# Mutations of a nanobody at the helix and strand surface of a KaiB domain

The nanobody (VHH) covers a helix, a neighbouring β-strand and the loop between them on its target, a KaiB domain-containing protein from Hymenobacteraceae. All structures and changes in binding described here come from computation, not experiment.

Target sequence: MHVFQLYINGHSPNSIEAVDTLLKICRENLNGNYQLDIIDIQKEPDKAEEAGIIAIPTLIRIAPTPVNRIIGALNVRSRVLAGLGIPSMHK

Starting binder: QVQLQESGGGLVQAGGSLRLSCAASGRTSNIVEIGWFRQAPGKEREFVATVRASSGTIVYADFVKGRFTLSRDNAKNMVYLQMNSLKPEDTAVYYCGAEYINRGPKTIRYLTYWGQGTQVTVSS

Predicted structure:
Amino acid sequence: MHVFQLYINGHSPNSIEAVDTLLKICRENLNGNYQLDIIDIQKEPDKAEEAGIIAIPTLIRIAPTPVNRIIGALNVRSRVLAGLGIPSMHK
Amino acid sequence: QVQLQESGGGLVQAGGSLRLSCAASGRTSNIVEIGWFRQAPGKEREFVATVRASSGTIVYADFVKGRFTLSRDNAKNMVYLQMNSLKPEDTAVYYCGAEYINRGPKTIRYLTYWGQGTQVTVSS
């Protein structure tokens, strides 16, 4: 099971694209076996600070371990797949 | 928040047909996609067919090859899978799965709710 947190600034274009890209990846590759939390840094500044968020958007994979982060370029599907170690051949 | 109950599984001979039903209850307006997945012994759960709630668009896995038809009755919150020309390879537990969006005050969460599954066994 994959567990993700995606930190966004809810009105930024990069944030909108990041949400869309990640949802596509999850639907196409994970067979419903995921949970995705979308966290707006304007609404959750303390949570962003505790997580060490320094740029938007940032994706954190909590599970499976080890914990991994991808900062920026989340609109590029191939970079997200490679950074998360998800094979792109899954139908 | 959402409960899914499958029915219609059973034992059939190869070439036979079954119709699976999924009854959804609870906060069904928050379902964004619903459909069928299956898991054979020793294998990972795999996608079979889903429908998007907003558009009505249906997607089938390649192995379906026109043998299965997904349909829905929105008034009854029912989703159906008509399975024809069944093969022994179709033997699996079939799960209804619904992608759900929870719009909390601080966090938006996407997750999938699952039914308990219904066994389909196709004998040769």
């Amino acid at each position: 099971m994959h567990v993700f947190q995606l930190y966004i600034n809810g009105h930024s274009p990069n944030s909108i694209e990041a949400v869309d890209t990640l949802l596509k990846i999850c639907r196409e590759n994970l067979n419903g076996n995921y949970q995705l939390d979308i966290i707006d840094i304007q609404k959750e500044p303390d949570k962003a600070e505790e997580a060490g968020i320094i740029a938007i958007p940032t994706l954190i994979r909590i599970a499976p371990t080890p914990v991994n982060r991808i900062i920026g370029a989340l609109n590029v599907r191939s970079r997200v797949l490679a950074g998360l170690g998800i094979p792109s051949m899954h139908k | 928040q959402v409960q899914l109950q499958e029915s219609g599984g059973g034992l059939v001979q190869a070439g036979g047909s079954l119709r699976l039903s999924c009854a959804a209850s609870g906060r069904t307006s928050n379902i964004v996609e619903i459909g069928w997945f299956r898991q054979a012994p020793g294998k990972e759960r795999e996608f079979v067919a889903t429908v998007r709630a907003s558009s009505g668009t249906i997607v089938y896995a390649d192995f379906v090859k026109g043998r299965f038809t997904l349909s829905r009755d929105n008034a009854k919150n029912m989703v159906y899978l008509q399975m024809n020309s069944l093969k022994p390879e179709d033997t699996a537990v079939y799960y209804c799965g619904a992608e759900y969006i929870n719009r909390g005050p601080k966090t938006i969460r996407y997750l999938t709710y699952w039914g308990q599954g219904t066994q389909v066994t196709v004998s040769s």

Residues are numbered sequentially along each chain, not by an antibody scheme. The binder's CDR3 loop runs along the target strand from Tyr34 to Ile38 and reaches Arg27 on the helix, while its framework meets target loop residues Asn31 and Gly32. Each variant is made from, and compared with, the current lead, initially the starting design.

## 1. L111F

Leu111, in the binder's CDR3, only grazes target Tyr34. Replacing it with phenylalanine gives a large predicted loss. The variant cannot be placed reliably on the target, so contacts offer no explanation, although a rigid ring may be hard to accommodate here.

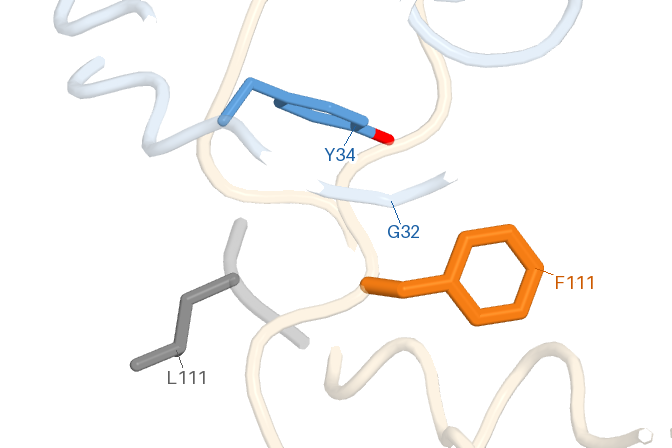
L111F overlaid on the earlier pose near target Gly32 and Tyr34, with the old side chain gray, the new one orange and target residues blue. Only one of the repeated predictions is pictured each time, with dashes for its possible hydrogen bonds; the discussion ignores those that don't recur across predictions.

## 2. R109F+Y110F

In CDR3, Arg109 lies against target Gln35 and forms a salt bridge with Asp37. Its neighbour Tyr110 contacts target Leu23, Leu36 and Ile38 and pairs with the Leu36 backbone. The double mutant ranks far worse and is discarded. Its binding mode is uncertain; losing the arginine charge, the tyrosine hydroxyl or both could be responsible.

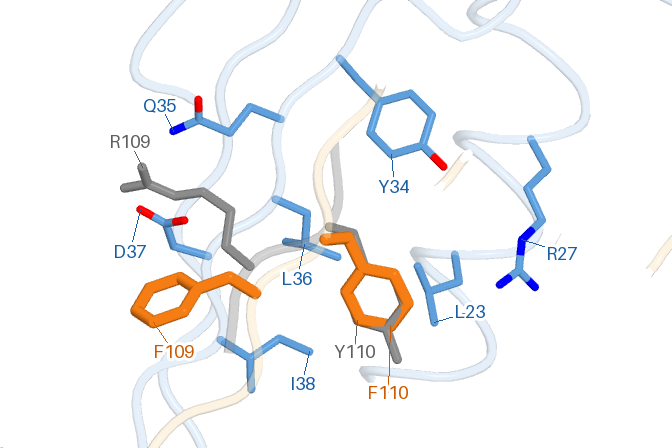
R109F+Y110F overlaid on the earlier pose, with target Leu23, Arg27 and Tyr34 through Ile38.

## 3. R52Q

Arg52 in CDR2 holds its positive charge close to that of target Arg27. With glutamine, predicted binding is essentially unchanged, and the current lead stays. Gln52 makes only marginal contact with Arg27, and the result suggests that any repulsion is minor or that its relief is offset elsewhere.

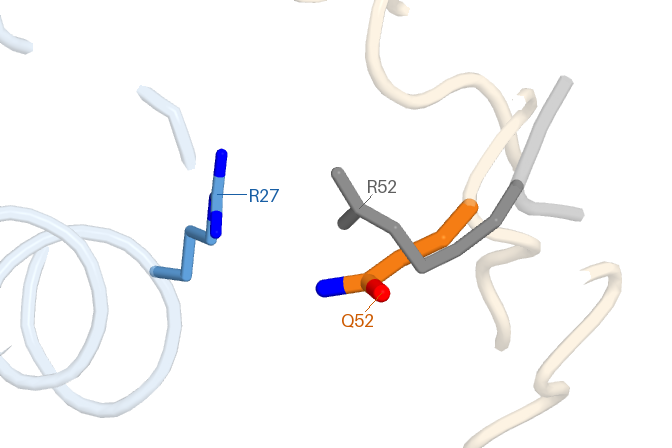
R52Q beside target Arg27.

## 4. E99D+L111Q

CDR3 residue Glu99 forms a salt bridge with target Arg27 and a hydrogen bond with Tyr34, which binder Leu111 also brushes. This variant is predicted to bind worse and is dropped. No dependable pose emerges. The shorter aspartate may reach its partners less easily, but the two mutations are not separated here.

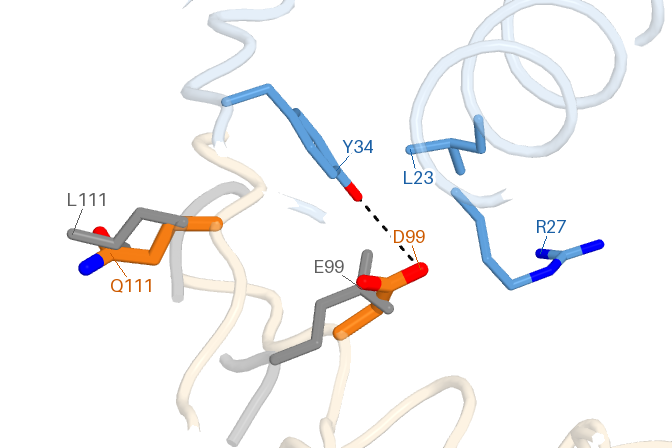
E99D+L111Q with target Leu23, Arg27 and Tyr34.

## 5. R109W

Binder Arg109, the partner of target Gln35 and Asp37, is now changed alone. Tryptophan is predicted to destabilize the complex greatly, so arginine stays. The new contacts cannot be assigned, but a bulky neutral ring cannot form the salt bridge to Asp37, a likely source of the loss.

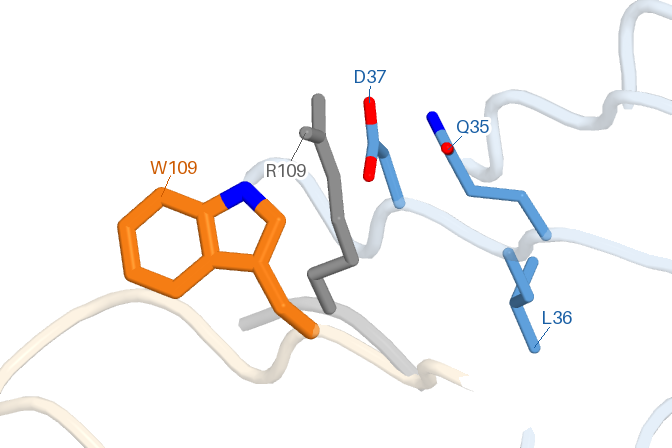
R109W overlaid on the earlier pose, with target Gln35, Leu36 and Asp37.

## 6. I108Q+L111Q

Ile108 in CDR3 rests against target Ile38, and their backbones are hydrogen-bonded; binder Leu111 lightly contacts target Tyr34. Glutamine at both positions yields a large predicted gain, and this variant becomes the current lead.

Gln108 keeps the backbone bond without the packing, and Gln111 remains at the fringe of Tyr34. The added contacts lie elsewhere: framework Phe47 meets target Arg27 and Glu28, and CDR2 Thr50 hydrogen-bonds to Arg27. Polar side chains may suit these CDR3 positions and let the binder settle closer to the helix, though neither mutation can be credited alone.

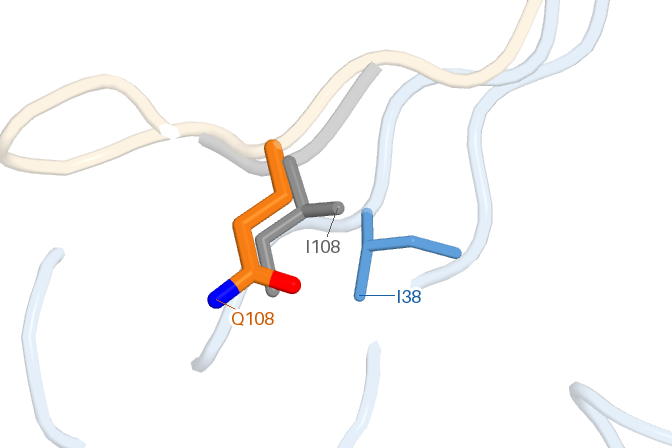
I108Q beside target Ile38.

## 7. R52L+Q108R

In the current lead, binder Arg52 forms a salt bridge with target Asp20 while remaining near Arg27, and binder Gln108 pairs with the Ile38 backbone. The variant is far inferior by the score and is rejected. Its placement is unresolved. Leucine cannot pair with Asp20, and a further positive charge may disturb an already basic CDR3; either could contribute.

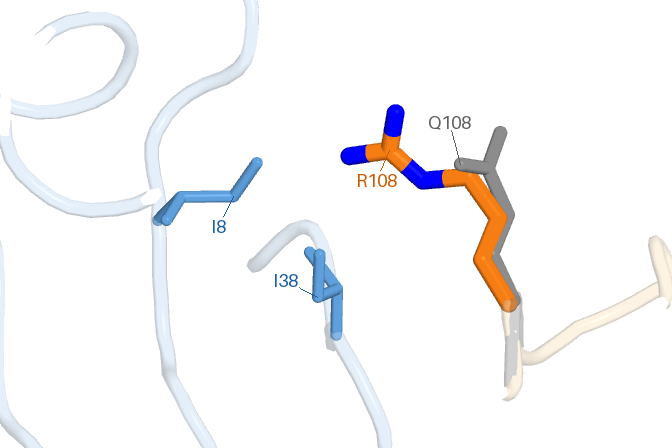
Q108R with target Ile8 and Ile38.

## 8. R109V+Y110F

Binder Arg109 still engages target Gln35 and Asp37. Tyr110 keeps its backbone bond and now nestles among target Val19, Leu23, Tyr34, Leu36 and Ile38. Mutating both produces a large predicted loss, leaving the current lead in place. The model gives no trustworthy pose. Every replacement of Arg109 has removed its charge and fared poorly, which points to the salt bridge and leaves the effect of Y110F unknown.

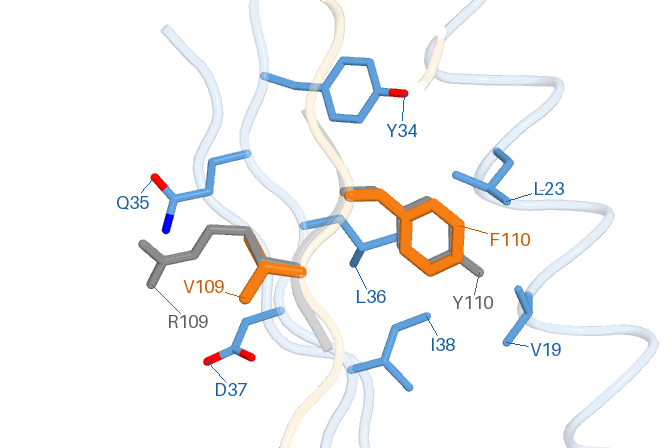
R109V+Y110F with target Val19, Leu23 and Tyr34 through Ile38.

## 9. K106G

Lys106 in CDR3 leans against target Glu44. The glycine variant ranks worse and is not kept. Gly106 gains a backbone hydrogen bond with target Asp40, but CDR1 Glu33 loses its packing against target Arg27, and binder Phe47 loses its hold on Arg27 and Glu28. Removing the lysine side chain may let the loop shift at the expense of the overall fit.

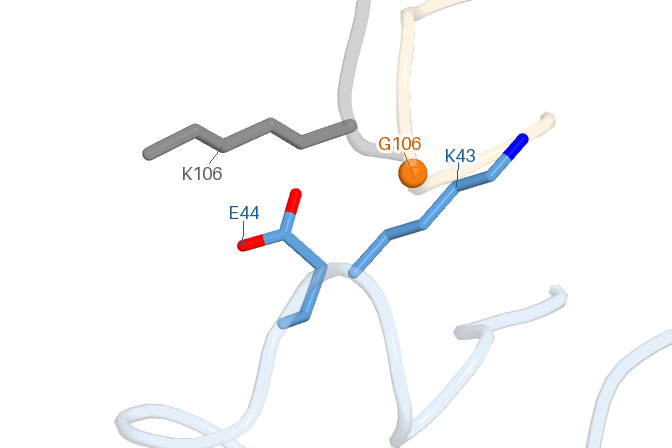
K106G near target Lys43 and Glu44.

## 10. P105Y

Pro105 in CDR3 has no persistent contact with the target. With tyrosine here, the binder is predicted to bind worse, so proline is retained. Tyr105 only skims target Lys43, perhaps too little to repay the loss of proline's restraint on the loop.

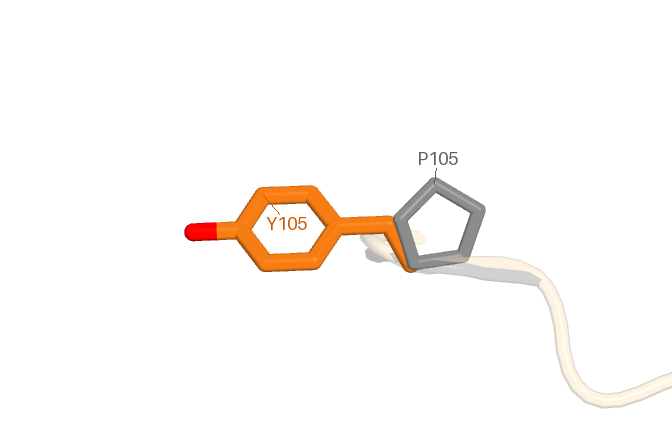
P105Y, with no target residue close enough to be drawn.

## 11. V59H

Val59 in CDR2 is just within reach of target Glu28. Histidine is predicted to stabilize the complex, and the variant becomes the current lead. His59 lightly contacts target Lys24, Arg27 and Glu28. A polar ring may complement this charged helix face better than valine, although such faint contacts explain the gain only in part.

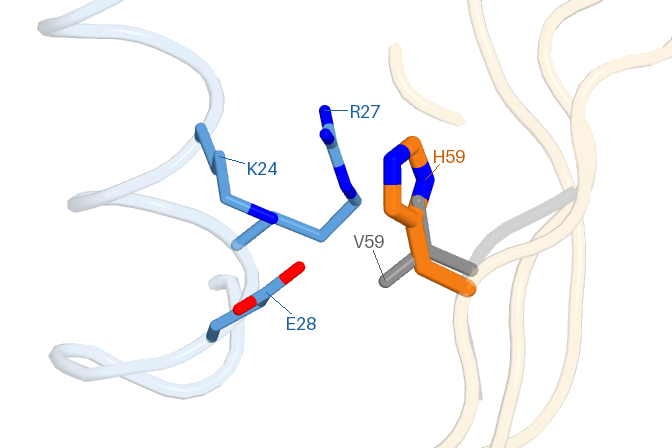
V59H facing target Lys24, Arg27 and Glu28.

## 12. H59Q

Binder His59, in loose contact with target Lys24, Arg27 and Glu28, is exchanged for glutamine. A large predicted loss follows, and histidine stays. Gln59 finds no lasting partner, and binder Phe47 loses its contact with Glu28. Polarity alone therefore seems insufficient, and the shape of the ring may matter.

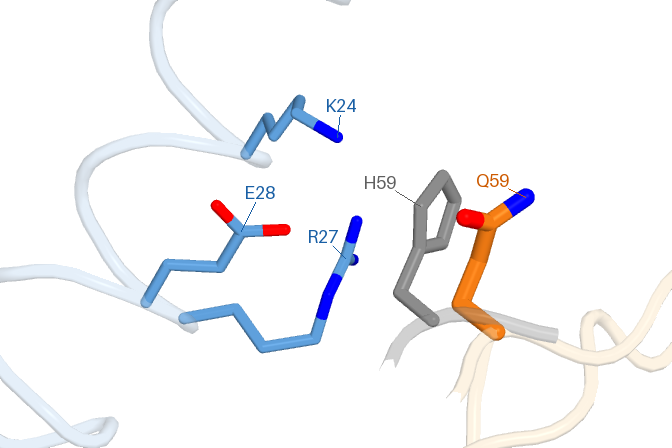
H59Q facing target Lys24, Arg27 and Glu28.

## 13. E99L+K106G

Binder Glu99 bonds with target Arg27 and Tyr34, while Lys106 contacts target Glu44. The double mutant is inferior by the score and is set aside.

Leu99 lies against Tyr34 but makes neither polar interaction, and Gly106 pairs with the target's Asp40 backbone. Binder Thr107 gains packing with target Ile39 and hydrogen bonds to Glu44 and Lys47, whereas binder Phe47 and Tyr110 lose contact with Glu28 and Tyr34, respectively. Because K106G has already ranked worse alone, the loss cannot be assigned to E99L.

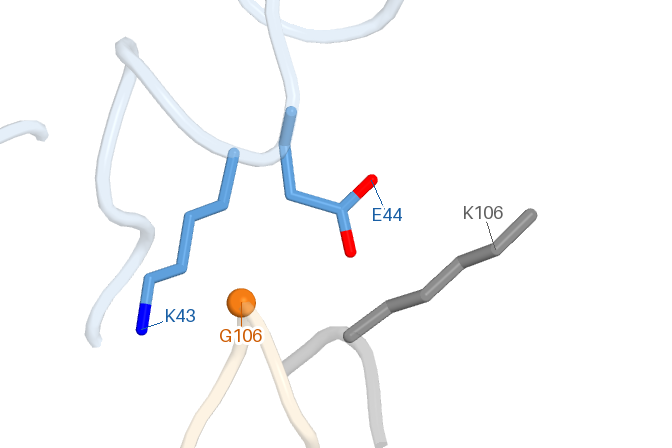
K106G in the double mutant, near target Lys43 and Glu44.

## 14. K106G

Binder Lys106, which contacts target Glu44, is again replaced alone, this time with His59 present. The result is a predicted loss, and the current lead is unchanged. Gly106 bonds to the backbone of target Asp40, and binder Thr107 hydrogen-bonds to Glu44. No helix contacts disappear this time, so the cost more plausibly comes from the missing lysine or from glycine's flexibility.

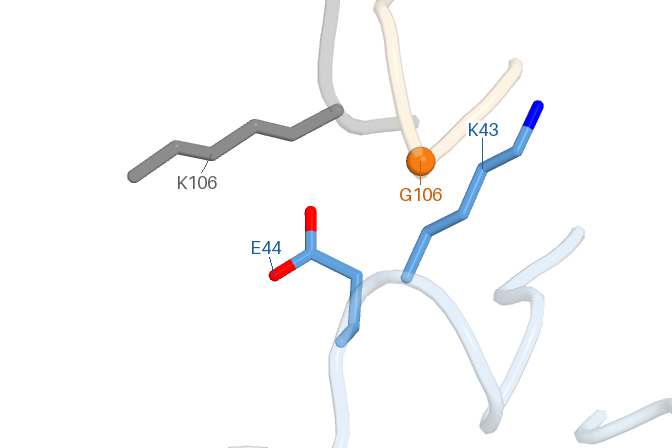
K106G beside target Lys43 and Glu44.

## 15. T50F

Thr50 in CDR2 sits against target Arg27 and hydrogen-bonds to it. The phenylalanine variant is predicted to bind far worse and is discarded. Phe50 still touches Arg27 but without the hydrogen bond. Binder Phe47 also loses target Glu28, although Thr107 gains a bond to target Glu44. A small hydroxyl-bearing residue probably fits beside the arginine better than a large nonpolar ring.

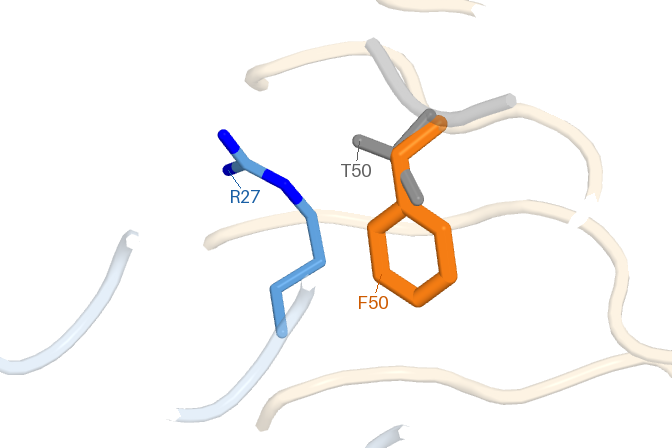
T50F beside target Arg27.

## 16. K106G+T107F

In CDR3, Lys106 contacts target Glu44, and Thr107 grazes target Ile38, Ile39 and Glu44. The pair of mutations ranks worse and is not adopted. Gly106 again bonds to the Asp40 backbone, and Phe107 covers target Asp37 and Ile39. However, binder Glu33, Phe47 and Tyr110 lose packing with target Arg27, Glu28 and Tyr34, respectively. The added ring apparently fails to offset the cost of K106G.

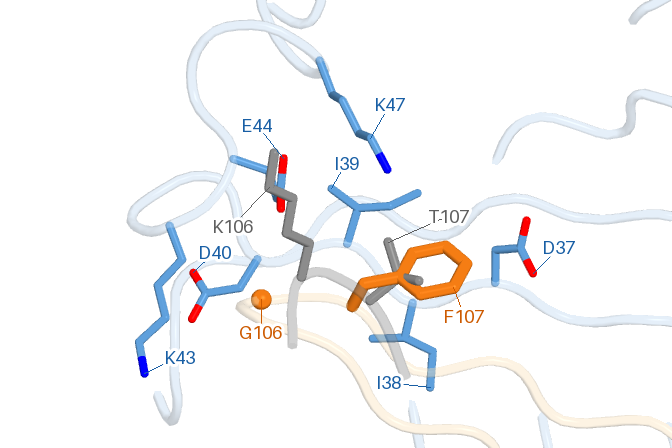
K106G+T107F with target Asp37 through Asp40, Lys43, Glu44 and Lys47.

## Final design and target preferences

The best design is variant 11, which carries V59H+I108Q+L111Q and ranks far better than the start. Its interface is predicted with moderate confidence.

Final sequence: QVQLQESGGGLVQAGGSLRLSCAASGRTSNIVEIGWFRQAPGKEREFVATVRASSGTIHYADFVKGRFTLSRDNAKNMVYLQMNSLKPEDTAVYYCGAEYINRGPKTQRYQTYWGQGTQVTVSS

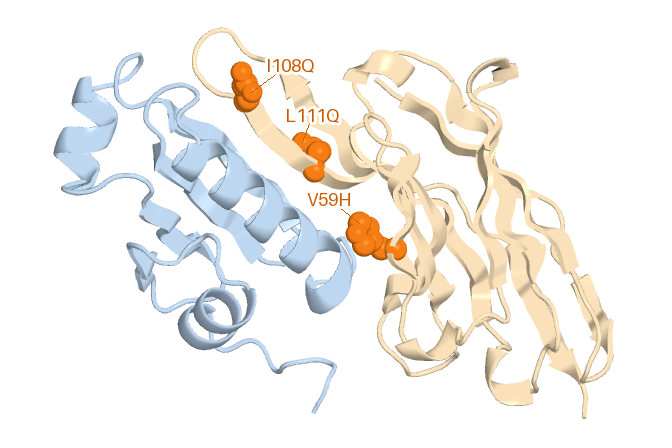
The whole final complex, with the target pale blue, the binder pale orange and side chains that differ from the start as orange spheres.

Along the target strand, the predictions favor a CDR3 whose positions 108 and 110 pair with the backbones of Ile38 and Leu36, with arginine at 109 facing Asp37. Binder Tyr110 occupies the hydrophobic patch between strand and helix, while Phe37, Arg45, Phe47, Thr112 and Trp114 hold the target's Asn31 and Gly32 loop. Glutamines at binder positions 108 and 111 are favored as a pair.

On the helix, the favored design surrounds target Arg27 with acidic Glu33 and Glu99, the small hydrogen-bonding Thr50 and the Phe47 ring. Binder His59 sits nearby, and Arg52 pairs with target Asp20. Of these residues, Thr50 and His59 have direct support from single mutations.

The predictions disfavor the aromatic replacements tried alone at binder positions 50, 105, 109 and 111, as well as glutamine at 59 and glycine in place of Lys106. They favor engaging helix and strand together over adding contacts at the CDR3 tip at the expense of its proline or lysine.